# Tuning a minibinder against a SnoaL-like domain

An arginine stands near the end of a β-strand in the target, a SnoaL-like domain-containing protein from Actinomycetes, and offers a partner both its backbone and its charged side chain. The 66-residue minibinder examined here lies along that strand. All structures and binding effects below are computed predictions, not measurements.

Target sequence: MGAPQDWAPYSSVEDAARVYLRDPDLALDQIRSVVEPSAIRSFVMSRGFTEESWGEALWQEVLVTDGHRLIMWRADDDMSTSDGGADRRRILMASVRSILLSTITDQVLSTEYDVLEDGTRRLAEVKLRLYTQLVTRARQKSVTETDIYCESFRFVKSVDNGGLAQMQRLLQFGRVLSQSL

Starting binder: MLTEKELRIIQAIVNELRRLGVDLSINYSEDDSYSIIRIRVKKIDDNTLKITINGDITIIVKLEKS

Computed backbone of the complex, before any changes:
Amino acid sequence: MGAPQDWAPYSSVEDAARVYLRDPDLALDQIRSVVEPSAIRSFVMSRGFTEESWGEALWQEVLVTDGHRLIMWRADDDMSTSDGGADRRRILMASVRSILLSTITDQVLSTEYDVLEDGTRRLAEVKLRLYTQLVTRARQKSVTETDIYCESFRFVKSVDNGGLAQMQRLLQFGRVLSQSL
Amino acid sequence: MLTEKELRIIQAIVNELRRLGVDLSINYSEDDSYSIIRIRVKKIDDNTLKITINGDITIIVKLEKS
Repeated sequence: MGAPQDWAPYSSVEDAARVYLRDPDLALDQIRSVVEPSAIRSFVMSRGFTEESWGEALWQEVLVTDGHRLIMWRADDDMSTSDGGADRRRILMASVRSILLSTITDQVLSTEYDVLEDGTRRLAEVKLRLYTQLVTRARQKSVTETDIYCESFRFVKSVDNGGLAQMQRLLQFGRVLSQSL
Repeated sequence: MLTEKELRIIQAIVNELRRLGVDLSINYSEDDSYSIIRIRVKKIDDNTLKITINGDITIIVKLEKS
């Protein structure tokens, strides 16, 4: 199979997924289970490979917002080792995560530019970082000690990772999140 | 057990440290897209919190009564 087409020219998540993802029907079905397509205000797609002992593993990711939630679809190739490794088979791990934007405490949208010899700026990287509010562990360690967590998410597009059009889409996505507070 | 006011204070401290450029995160993913900040809070007394972030940064907060 040839390389996927770029998703960034497409305004609908369905059209983008069908040209870009390996598993578009799974992604679309799982995303639709939590958000109506007509409510989607912005999306960003990513994919890549990791080297595993059993071969190349594809990961796929779709970020979606309806202006109230960040919805993250993720799918990863993996290997099952049922029966102590005697019955090894390839599996696909997929999940949908939904995070209320009201639980995001800090959003950082960063841009990096190459400064050319004539002094003009060329966009080279866009980075979006999100931090969630603190979450306490369900069981406290003691009456006087509590463990709490804060999660962060980092999304990056660059000249070498997605190209200009995807960088512009990540900028748009970050701005939509900011407008929604 | 932490009160909602105490949680807001801890949140504000974490936010300000991040804005000042202090790296509080531990990466847990290969593509650097996900990380966690782990915070242990110990109530030393009714008005004093010891906050330890990722085992490295320790902050003592003394709450004054108004």

The arginine is target R154. The binder's first strand and adjoining loop, S33 to K43, pair with the target backbone from R154 back to T144, while its first helix covers target L134, T136 and I148. Each variant is made from the current lead, initially the starting binder.

## The paired strand and its flanks

The short version for E30T/V41S: binding is predicted to stay about the same, so the lead stands. Binder position 30 gives up only a glancing contact with target T50. S41 keeps the backbone hydrogen bond to target T146, which may explain why valine is dispensable here.

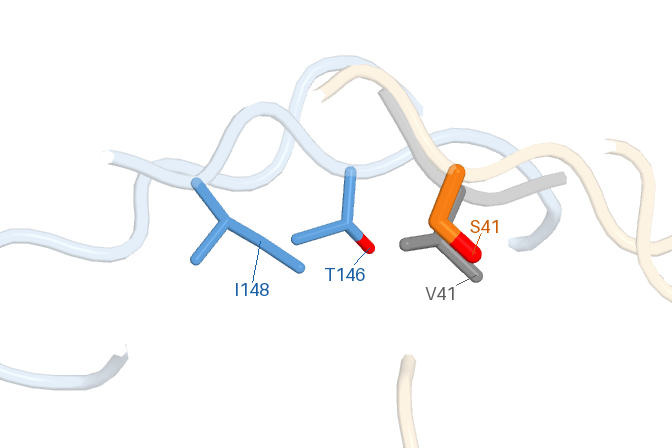
V41S beside target T146 and I148, with the old side chain gray, the new one orange and target residues blue. These views use one predicted model apiece and draw its polar contacts as dashes; the text follows the consensus of the predictions, so the two can differ.

Against the current lead, R18M/R40Y/K43Y is predicted to bind less well. The variant has no reliable placement on the target. In the lead, R18 rests on target Y131 and R40 forms a salt bridge with target D147. Tyrosine cannot supply that charge pair, though any of the changes could be responsible.

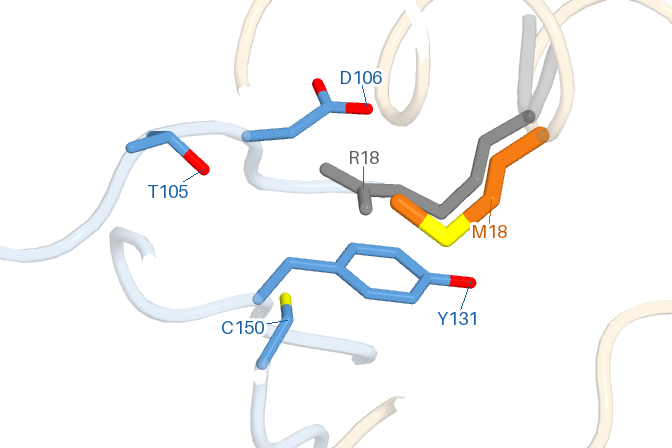
R18M, overlaid on the earlier pose, with target T105, D106, Y131 and C150.

L2R/S33M probably impairs binding, as modeled, and leaves the pose uncertain. The lead's L2 lies against target T146, and its S33 pairs with the backbone of target R154. Added charge at one end of the strand or bulk at the other could disturb the pairing.

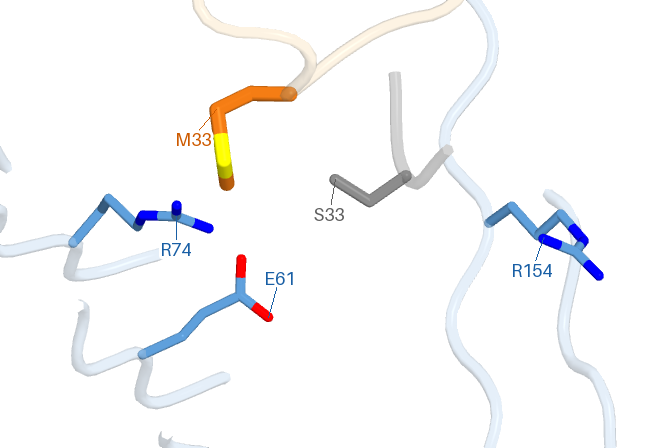
S33M, overlaid on the earlier pose, with target E61, R74 and R154.

For I37L/I39W, the prediction is worse binding. No convincing complex emerges. The lead's isoleucines contact target C150 and I148, respectively, through both backbone and side chain. Isoleucine is β-branched and favors strands, so losing that shape or adding tryptophan's bulk may spoil the fit.

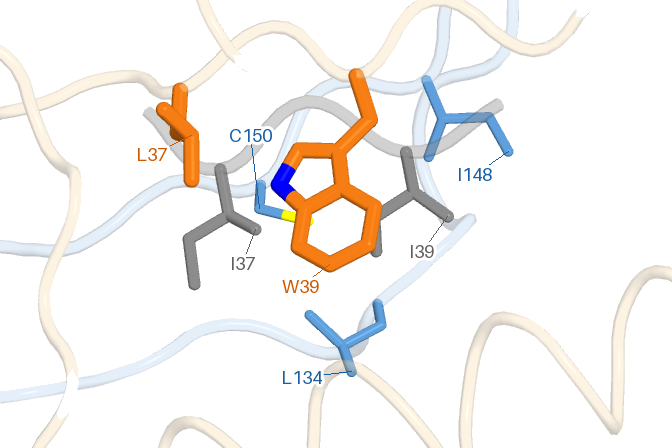
I39W and I37L with target L134, I148 and C150.

Compared with the current lead, I39T is expected to make a poorer binder. Its placement is again unresolved. Threonine keeps the β-branch but is smaller and more polar, suggesting that binder position 39 needs hydrophobic contact with target I148 as well as strand geometry.

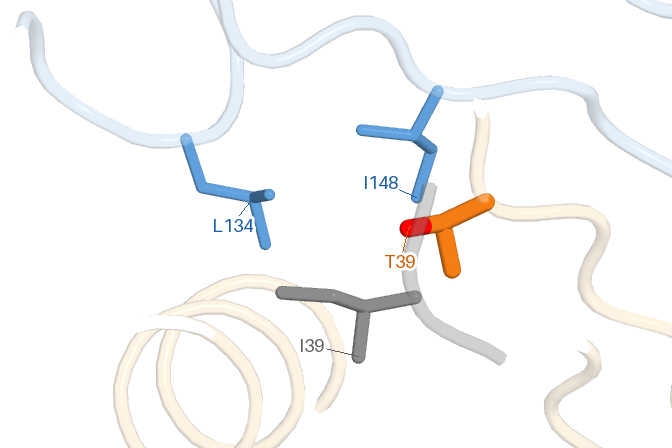
I39T with target L134 and I148.

S35G probably improves binding in the model, and it becomes the current lead. The backbone bond to target S152 persists. Elsewhere, binder R18 gains a salt bridge to target D106 and binder S33 adds a hydrogen bond to the backbone of target R154, while binder Q11 loses its bond to target L134. Removing the side chain may let the interface settle differently.

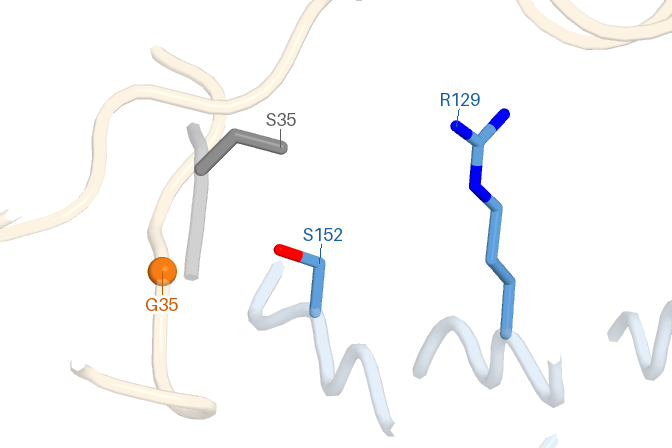
S35G with target R129 and S152.

## The helix face and the loop before the strand

The short version for L2S/I10F/G35L: far worse predicted binding. No dependable pose remains. The lead's L2 and I10 both touch target I148, so shrinking one and enlarging the other may upset that packing. Leucine at binder position 35 could also crowd the paired strands.

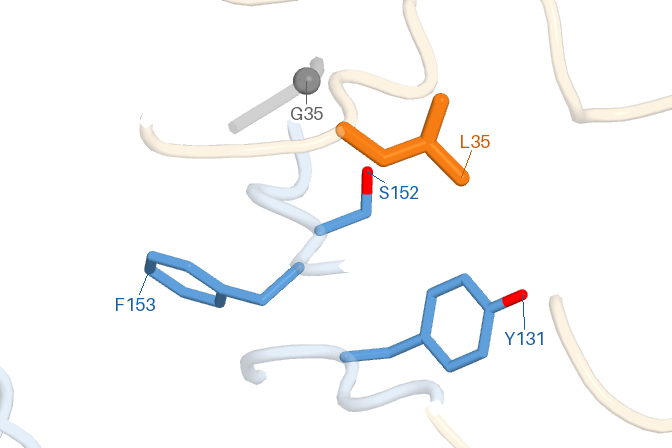
G35L, overlaid on the earlier pose, with target Y131, S152 and F153.

Against the current lead, R18W/D23Q/K42I is predicted to bind far more weakly. The binder cannot be placed with confidence. The changes remove the charges behind its salt bridges from R18 to target D106 and from D23 to target R154, a plausible cost. The lead's K42 only grazes target T144 and E145.

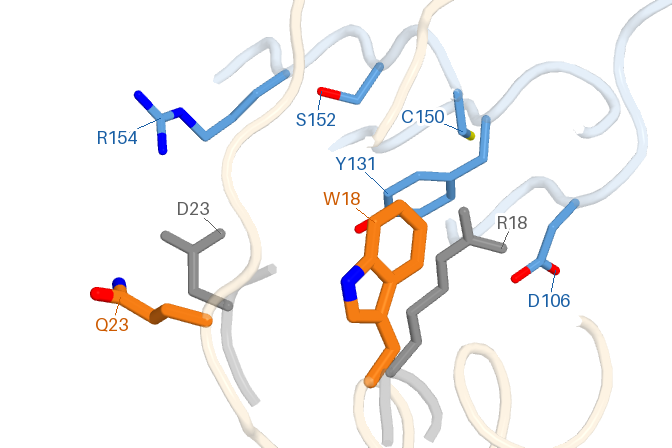
R18W and D23Q, overlaid on the earlier pose, with target D106, Y131, C150, S152 and R154.

R18Y/V41M is expected to impair binding severely. Without a trustworthy pose, the cause is unclear. A rigid ring at binder position 18 may fit poorly beside target D106 and Y131, or methionine may disturb the backbone pairing with target T146.

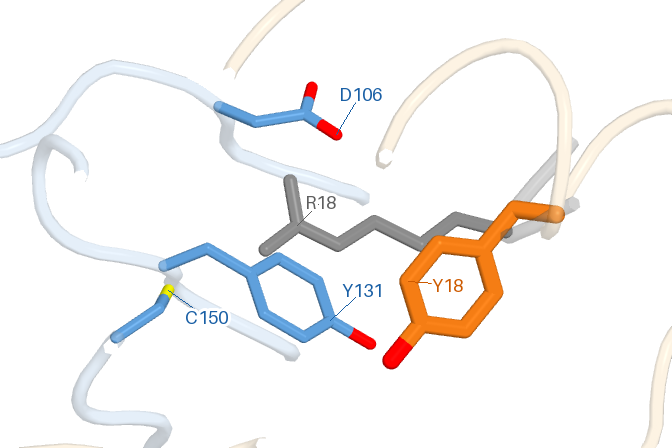
R18Y, overlaid on the earlier pose, with target D106, Y131 and C150.

For D23T/E30R/I39R, the computed verdict is far worse binding. The pose is unresolved. In the lead, D23 and E30 both engage target R154, so a more positive loop could repel it. Arginine at binder position 39 also brings charge toward target I148, and the result fits the hydrophobic preference suggested by I39T.

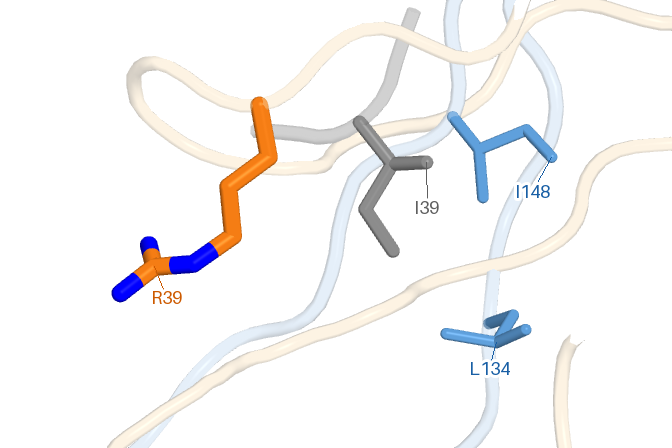
I39R, overlaid on the earlier pose, with target L134 and I148.

Relative to the current lead, L7F/N27Y is predicted to make a better binder, and both changes carry forward. Binder F7 packs against target L134 and I148, which leucine hardly reaches, and binder Y27 replaces a hydrogen bond to target R154 with packing. Binder D32 gains bonds to target R74 and R154, while contacts with target D106 and Y149 lapse. Either ring may help by covering more surface.

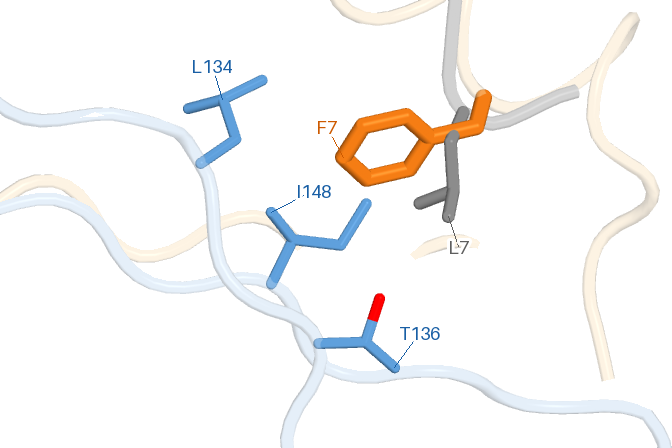
L7F with target L134, T136 and I148.

Q11E/N15K/R18I probably strengthens binding, as modeled, and takes over as lead. Binder K15 reaches target D106, whereas asparagine has no steady partner. Binder I18 keeps the contact with target Y131, and binder E11 only brushes target L134. Compact packing with a lysine near the acid may suit this patch, but the contributions cannot be separated.

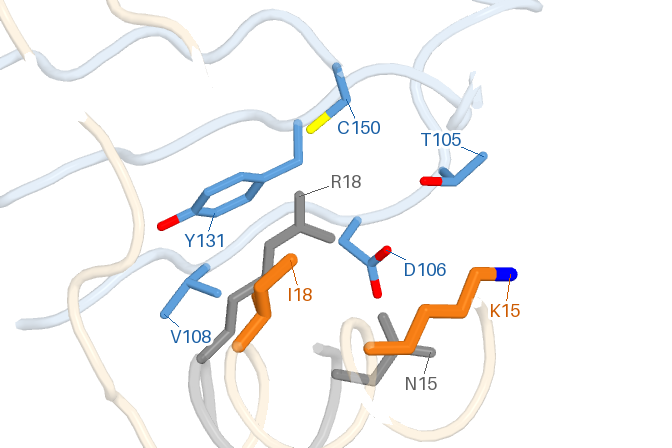
R18I and N15K with target T105, D106, V108, Y131 and C150.

The short version for S25G/D31N/I37V: better predicted binding, and a new lead. Binder G25 gives up a hydrogen bond to target S152, binder N31 trades its bond to target T50 for packing, and binder V37 preserves isoleucine's contacts. The benefit may lie nearby, as binder E11 and I18 settle against target L134 and D106, and the backbone of binder L24 bonds to target Y131.

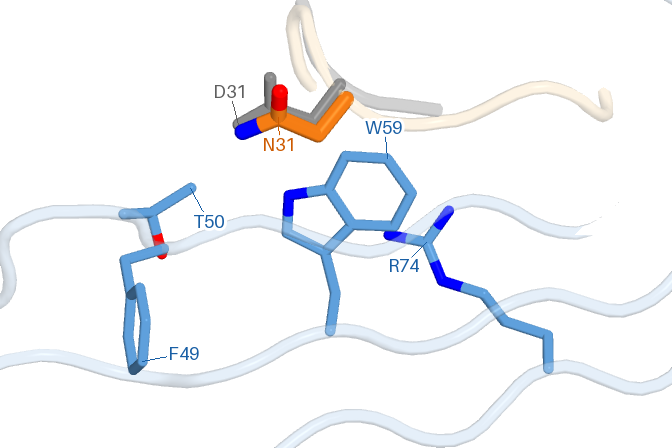
D31N with target F49, T50, W59 and R74.

## Side chains along the strand

Against the current lead, R38F/I59V is predicted to leave binding essentially unchanged, and it is not kept. Binder position 38 shifts from target Y149 to D147, perhaps an even trade. Position 59, in the binder's third strand, has no steady target contact either way.

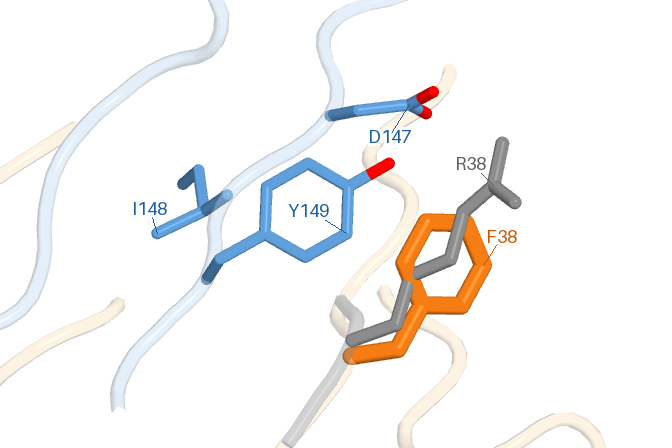
R38F with target D147, I148 and Y149.

Y34T probably impairs binding in the model. The lead's tyrosine spans target R97, E151 and F153 and hydrogen-bonds to E151, while threonine retains only F153. The neighboring loop also changes, with binder Y28 replacing Y27 against target S152 and R154. The long, hydroxyl-bearing ring appears to supply reach that threonine lacks.

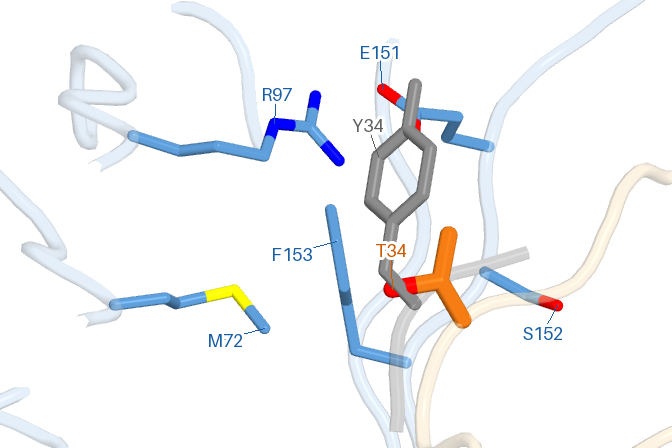
Y34T with target M72, R97, E151, S152 and F153.

## The helix and its exit

For E11D/G21Y/L24I, the prediction is far worse binding. Binder D11 still touches target L134 and binder Y21 finds target V108, but binder I24 loses the backbone bond to target Y131. The salt bridge to target R74 and some packing by binder F7 and I39 also disappear. Replacing glycine or adding a β-branch may distort the loop and shift the wider interface.

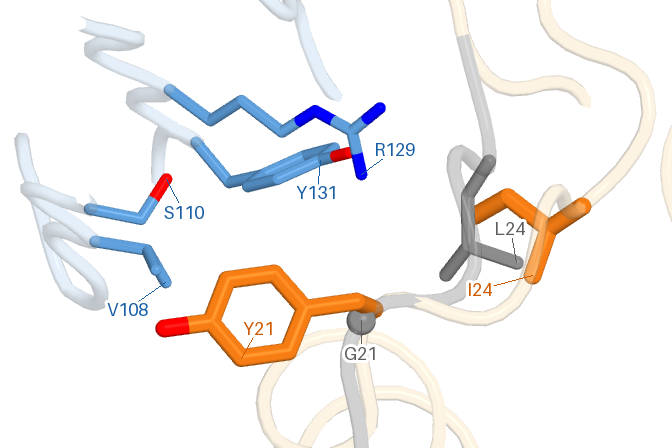
G21Y and L24I with target V108, S110, R129 and Y131.

Compared with the current lead, I10Y is predicted to make a much poorer binder. Tyrosine stays against target I148 and adds a hydrogen bond to the backbone of target L134. However, binder F7 loses target L134 and I148, and binder L2 loses target T146. The larger ring seems to displace packing worth more than the new bond.

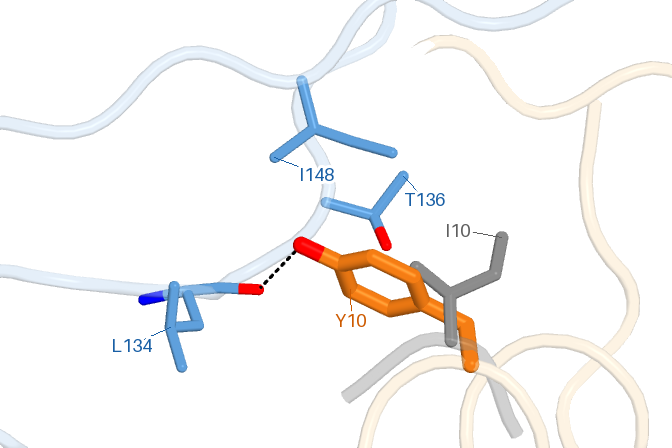
I10Y with target L134, T136 and I148.

## The whole interface

The best design overall carries L7F/Q11E/N15K/R18I/S25G/N27Y/D31N/S35G/I37V. It is predicted to bind far better than the starting binder, with a confidently modeled interface.

Final binder: MLTEKEFRIIEAIVKELIRLGVDLGIYYSENDSYGIVRIRVKKIDDNTLKITINGDITIIVKLEKS

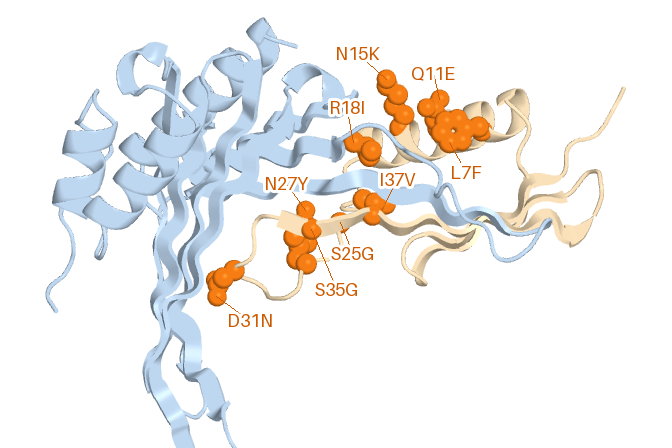
The final complex, with the target pale blue, the binder pale orange and side chains that differ from the start as orange spheres.

The predictions favor a binder strand paired along target T144 to R154, with a helix covering the hydrophobic patch at target L134 and I148. Single changes give the clearest preferences in the binder: tyrosine over threonine at 34, glycine over serine at 35, isoleucine over threonine at 39, and isoleucine over tyrosine at 10.

Grouped changes more tentatively favor aromatic rings at binder positions 7 and 27, compact hydrophobic side chains at 18 and 37, lysine at 15 and glycine at 25. The modeled loop wraps target R154 with backbone bonds and presents acidic D32 to target R74.

The predictions argue against polar or charged side chains at binder position 39 and, less certainly, against bulk at 35, large rings at 18 and reshaping the loop at 21 and 24. They also disfavor gaining a hydrogen bond at the expense of the packing around target L134 and I148.